# Minibinder edits against guanyl-specific ribonuclease Sa3

The target is guanyl-specific ribonuclease Sa3.

Target sequence: MSSTPISSRATISATARSSDGLPTIREDQLPSEAQHTLNLIDAGGPFPFRRDGIVYHNNSGALPHHEDGWYHEYTVVTPGVSGRGPRRVVCGSDAACFWTADHYSTFRRIVR

Starting binder sequence: MREIVERELRELKRVAREIVERLPEKRELFERLENSFEGMLEAWDRGDMGRFFWLLDEVDDLIELMNPHEVLERLRRLVDRFSERVAKFR

Structure prediction before any mutation:
């Protein structure tokens, strides 16, 4: 009779990284307002803010490098704030999207 | 480049002051707009681009709150052009 100890799995870290080195966030872990913005992006609008859909140039290099015009940005409503606030989704021409809650300072890749 | 941004922000402040005399009921919004332009000049001088773009977003939001009037159209166009010109630094 063999006895095999039950292996315990280490708790998975709360932060995972994609192949581009950015931390990830699952779409269902996003605030509901960000999920709504993703739905508007998928539908092609209409968008609530006149600057939604403009080019994000990625001058900081926080996102993977691509030619100019690759990324477009969209506002995510912050509850209780009358203006656009600090929240954005940025999507590339390959449909990869990225989440920022801190006005472009840090991003997470959105896993759908 | 600093000279161009500084000139354009001074022009925006001048145009905003001309307009507030025609729309005194919007004076509080114009005061916030002027403060935002001045803060942007200060942030630009320090190289604080995070503050600069935060204030530019405030300017865009304030202009949206000022319901379109024919007299505001010039200011809106100048802000939009300025915003597009400096967006490449984001």
């Amino acid at each position: 009779m063999s006895s095999t100890p039950i292996s315990s799995r280490a708790t998975i870290s709360a932060t995972a990284r994609s192949s581009d080195g950015l931390p990830t966030i699952r779409e269902d872990q996003l605030p509901s307002e960000a999920q709504h913005t993703l739905n508007l992006i998928d539908a092609g609008g209409p968008f609530p803010f006149r600057r939604d859909g403009i080019v994000y140039h990625n001058n900081s290099g926080a996102l993977p490098h691509h030619e100019d015009g690759w990324y477009h940005e969209y506002t995510v409503v912050t509850p209780g704030v009358s203006g656009r606030g600090p929240r954005r989704v940025v999507c590339g021409s390959d449909a990869a999207c990225f989440w920022t809650a801190d006005h472009y300072s840090t991003f997470r890749r959105i896993v759908r | 480049m600093r000279e161009i941004v500084e000139r354009e922000l001074r022009e925006l402040k001048r145009v905003a002051r001309e307009i507030v005399e025609r729309l005194p009921e919007k004076r509080e919004l114009f005061e916030r707009l002027e403060n935002s332009f001045e803060g942007m000049l200060e942030a630009w001088d320090r190289g604080d681009m995070g503050r600069f773009f935060w204030l530019l977003d405030e300017v865009d939001d304030l202009i949206e709150l000022m319901n379109p009037h024919e007299v505001l159209e010039r200011l809106r166009r100048l802000v939009d052009r300025f915003s597009e010109r400096v967006a490449k630094f984001r």

All structures and outcomes here are computed predictions, so experiments could show something different.

## F53L

The first candidate, F53L in binder helix 3, is expected to be a weaker binder than the starting design. Phe53 only grazes target His103, yet with leucine the complex has no reliable predicted arrangement. The aromatic ring may provide support that this light contact does not reveal.

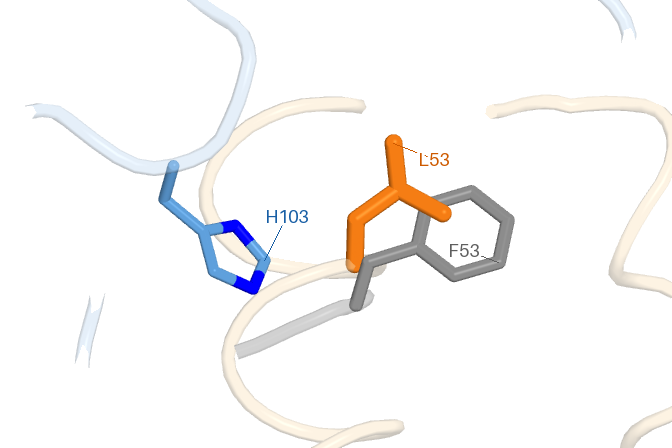
F53L beside target His103, with the old side chain in gray, the new one in orange and target residues in blue. These views use one predicted model apiece and draw its polar contacts as dashes; a bond that most other predictions lack is treated as absent in the text.

## F53A

Cutting the same side chain to a methyl group, F53A, ranks far worse, and the binder again cannot be placed with confidence. Since alanine costs more than leucine, hydrophobic bulk probably matters here. Phe53 stays.

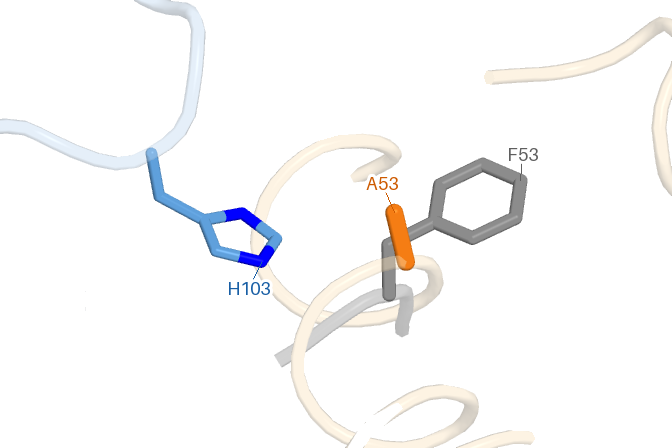
F53A, shown with target His103.

## A87G

Predicted affinity is essentially unchanged by A87G in binder helix 4. Alanine and glycine both brush target His57, which suggests that the methyl group adds little. The edit is not kept.

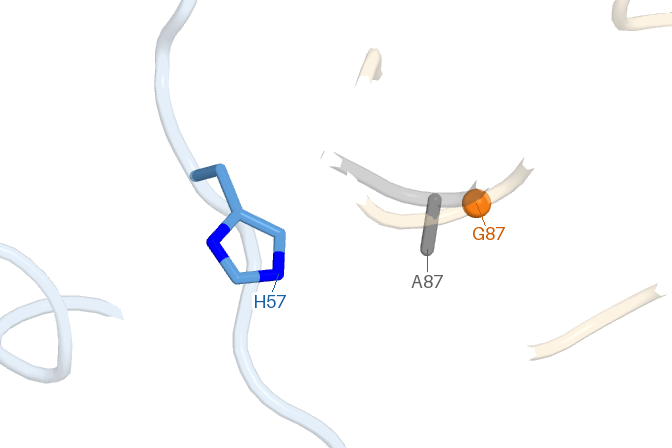
A87G next to target His57.

## F89W

The F89W candidate, also edited in helix 4, ranks about level with the parent sequence. The larger ring makes only marginal contact with target Asn59, as phenylalanine does, and Phe89 is retained.

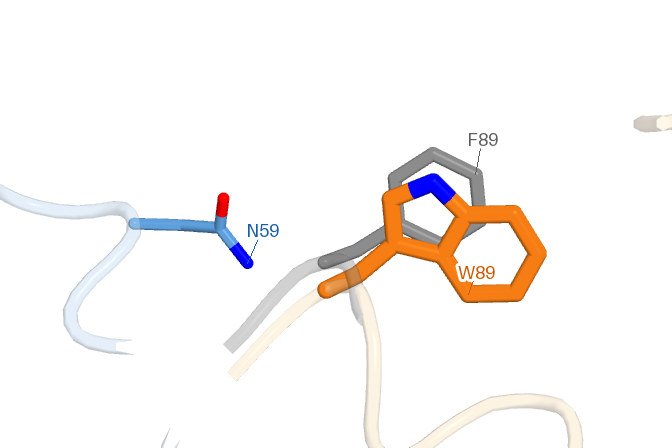
F89W alongside target Asn59.

## D57E

With D57E in helix 3, the binder is predicted to bind more weakly. Asp57 lies against target Arg84, forms salt bridges with Arg84 and Arg88, and hydrogen-bonds to His103. Glutamate keeps the charge but yields no dependable binding mode, so its extra methylene probably pushes the carboxylate out of a closely fitted site.

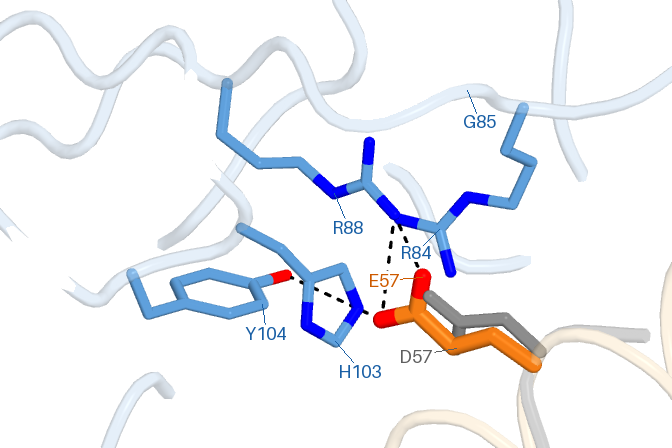
D57E among target Arg84, Gly85, Arg88, His103 and Tyr104.

## D57S

Predicted affinity is far lower with D57S, and the binder's placement is again uncertain. Serine cannot form aspartate's salt bridges with the target arginines. Together, the two edits suggest that position 57 needs both negative charge and a short reach, and Asp57 remains.

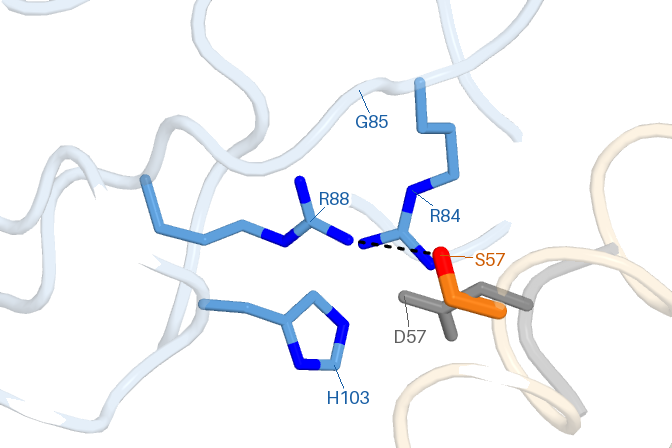
D57S with target Arg84, Gly85, Arg88 and His103.

## K88P

K88P, near the end of binder helix 4, ranks better. Lys88 makes a backbone hydrogen bond to target Asn59, whereas Pro88 only skims His57 and Asn59, so the contacts do not explain the gain. Proline restricts the backbone and might help position the binder's tail in this sequence. The candidate becomes the parent sequence.

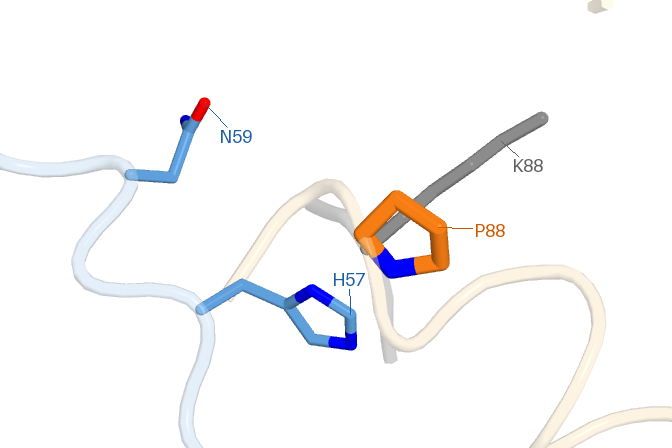
K88P near target His57 and Asn59.

## L12M

The L12M candidate is predicted to bind more tightly. Position 12 lies in binder helix 1, where neither leucine nor methionine makes persistent contact with the target. Any benefit is presumably indirect, perhaps through packing between the binder's helices. L12M is carried forward with K88P.

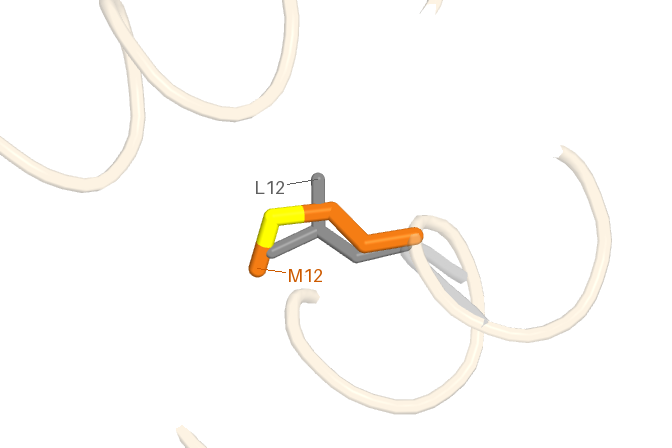
L12M, with no target residue near enough to show.

## D60S

D60S in helix 3 ranks worse than the parent sequence. Binder Asp60 forms salt bridges with target Arg50, Arg51 and Arg84 and rests against the latter two. Serine keeps only a faint contact with Arg84, so lost charge pairing is the likely cost.

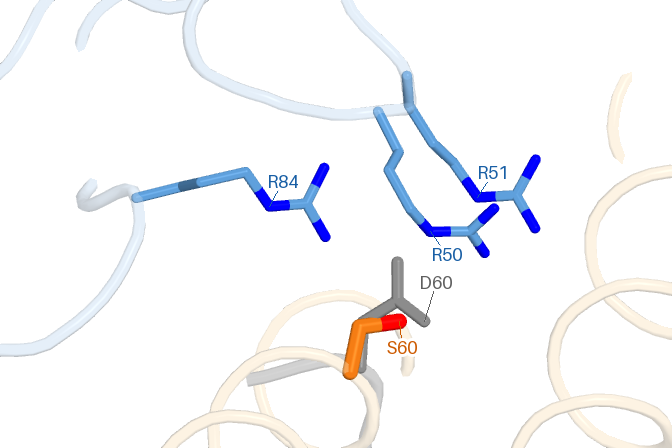
D60S with target Arg50, Arg51 and Arg84.

## D60N

The more conservative D60N is also expected to give a weaker binder. Asparagine is close to aspartate in size but neutral, and it merely brushes target Arg50 and Arg51. Binder Asp57 also loses its packing against target Arg84. Both replacements point to a need for charge, and Asp60 stays.

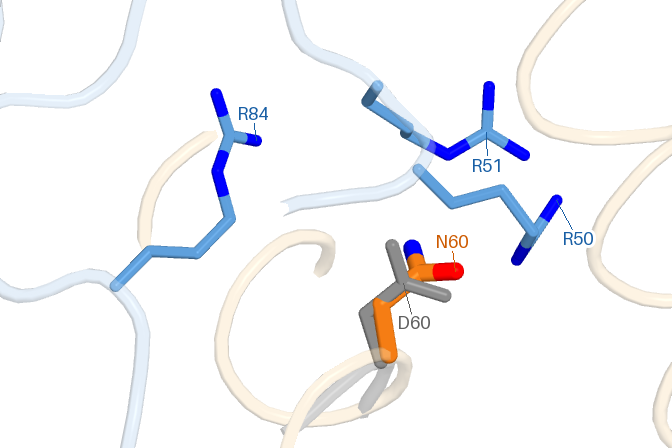
D60N amid target Arg50, Arg51 and Arg84.

## F89S

F89S ranks far worse and is discarded. Both side chains have only glancing contact with target Asn59, so the interface offers no clear explanation. Because tryptophan is tolerated and serine is not, a large hydrophobic group may be needed to hold the end of helix 4 against the rest of the binder.

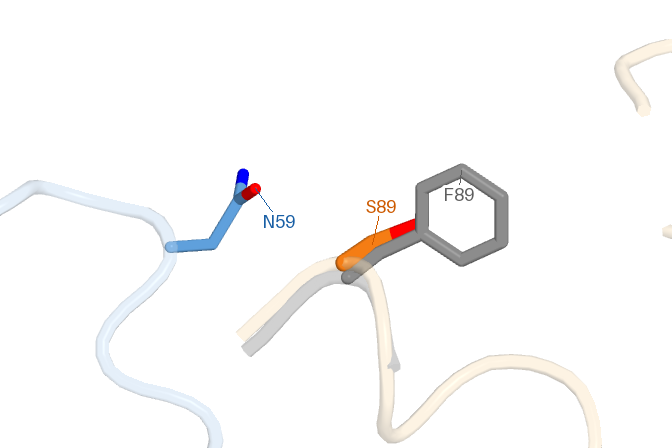
F89S beside target Asn59.

## S83I

Predicted affinity is far higher with S83I in helix 4. Ser83 scarcely reaches target Arg51, while Ile83 packs against it, plausibly because the arginine's hydrocarbon stem offers a surface for a nonpolar side chain. Nearby, binder Asp61 gains packing against target Arg84, and binder Asp60 gives up its packing against Arg51. The parent sequence now carries L12M+S83I+K88P.

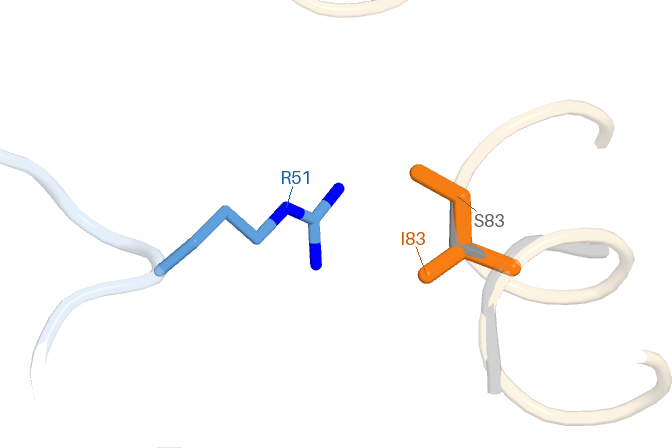
S83I next to target Arg51.

## R76S

The R76S candidate is predicted to bind more weakly. Binder Arg76, in helix 4, sits close to target Arg50, a seemingly repulsive pairing, and serine has no lasting target contact. These contacts do not account for the result, though the arginine may stabilize its helix or nearby binder acids. Arg76 is kept.

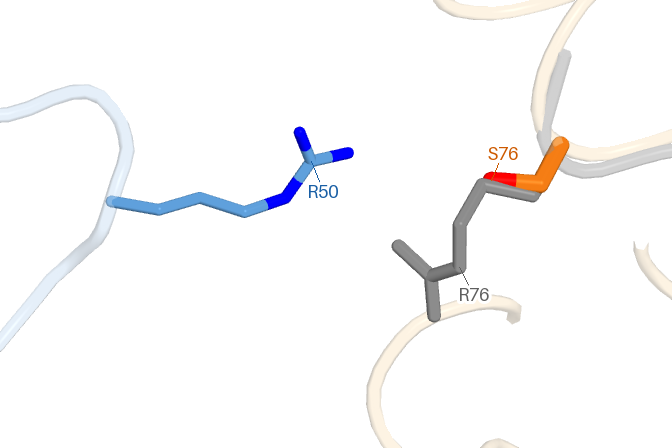
R76S, shown with target Arg50.

## L62A

L62A in helix 3 is expected to make a stronger binder. Neither residue engages the target consistently, but other contacts shift. Binder Leu65 now packs against target Ser82, binder Phe89 gains a backbone hydrogen bond to target Asn59, and binder Asp60 loses its salt bridge to target Arg50. The smaller side chain may let the helices settle differently on the target. The edit joins the parent sequence.

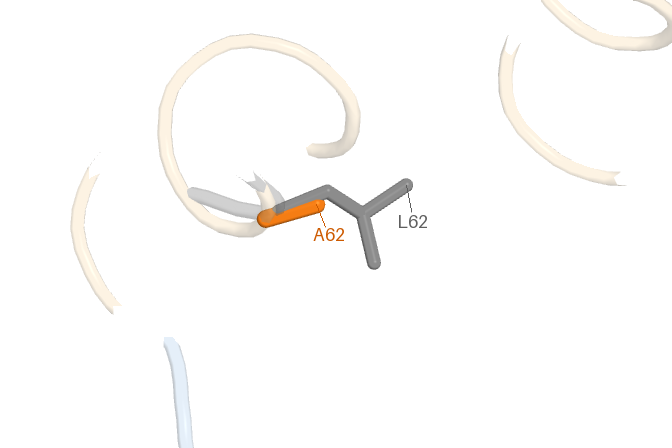
L62A, with no target residue close enough to draw.

## R90Y

Replacing the binder's last residue, R90Y, makes predicted affinity far lower. Arg90 lies against target Tyr56 and Tyr104, hydrogen-bonds to Tyr104 and forms a salt bridge with Glu73, despite the nearby positive charge of target Arg88. Its backbone also pairs with those of target Asn58 and Asn59.

Tyrosine retains only the Asn59 backbone bond and the Tyr104 packing. Elsewhere, a backbone bond to Asn59 passes from binder Phe89 to Pro88, binder Asp60 regains its salt bridge with target Arg50, and binder Ile83 picks up packing against target Arg51. These shifts apparently cannot replace arginine's combination of reach, charge and hydrogen bonding, and Arg90 stays.

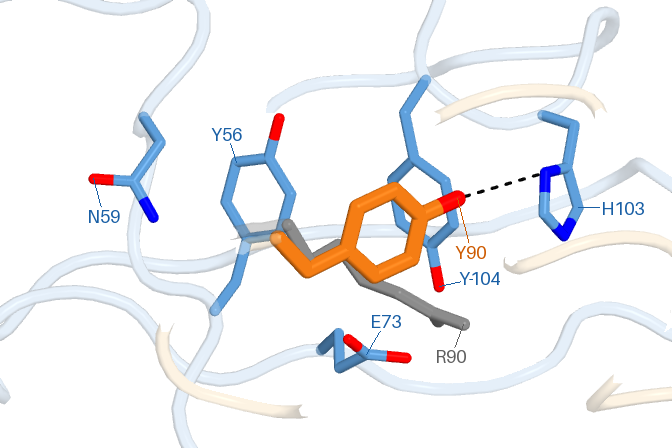
R90Y among target Tyr56, Asn59, Glu73, His103 and Tyr104.

## P88K

The reversion P88K ranks about the same as the parent sequence, which keeps Pro88. Either residue touches target His57 and Asn59 only lightly, and proline's earlier advantage seems to depend on the surrounding sequence. Binder Arg90 loses its salt bridge to target Glu73 at no evident cost, suggesting that this bridge alone does not explain the arginine's value.

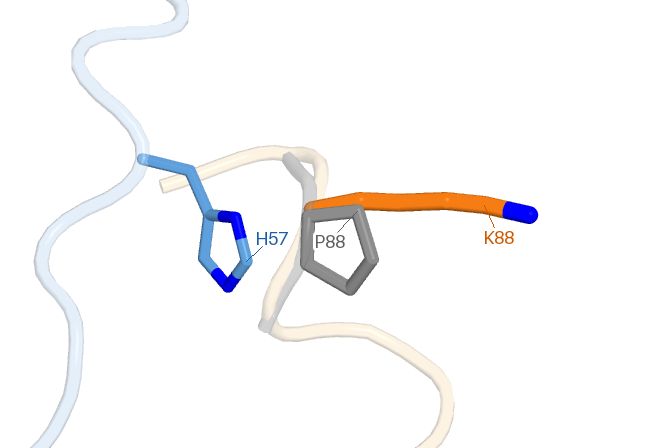
P88K beside target His57.

## L12M+L62A+S83I+K88P

The best design overall carries L12M+L62A+S83I+K88P. It ranks far better than the starting design, and its interface is predicted with confidence.

Final binder sequence: MREIVERELREMKRVAREIVERLPEKRELFERLENSFEGMLEAWDRGDMGRFFWLLDEVDDAIELMNPHEVLERLRRLVDRFIERVAPFR

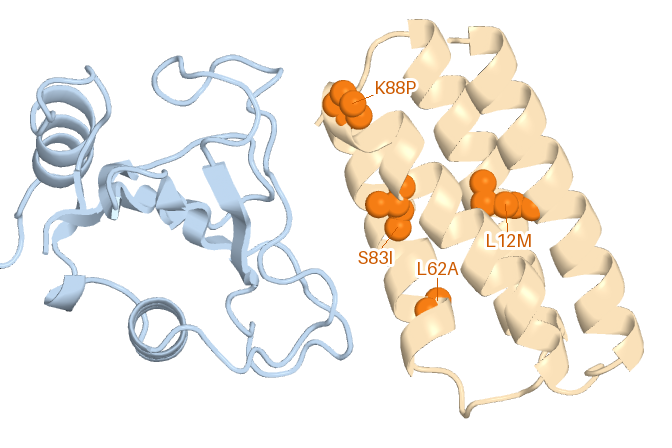
The whole final complex, with the target in pale blue, the binder in pale orange and side chains that differ from the start as orange spheres.

## What the predictions favor against this target

The predictions favor an acidic binder face opposite the target's arginines. Binder Asp57 pairs with target Arg84 and Arg88, and binder Asp60 with target Arg51 and Arg84. Binder Asp61, Glu64 and Asp80 extend this network, while Trp54 covers target Gly85, Pro86 and His103, and binder Leu65 meets target Ser82. No candidate tests these last five binder positions.

At the binder's tail, arginine is favored at position 90, against target Tyr56 and Tyr104. Isoleucine is favored at 83, although its packing against target Arg51 is not a steady feature of the final complex. Positions 53 and 89 do best with aromatic side chains despite little side-chain contact with the target. Binder Met12 and Ala62 appear to help indirectly, while proline and lysine rank alike at 88 in the final background.

The edits to avoid, by these predictions, are lengthening Asp57, neutralizing Asp57 or Asp60, shrinking Phe53 or Phe89, and exchanging Arg90 for tyrosine. Replacing binder Arg76 with serine is also disfavored, even though it removes an apparent charge clash.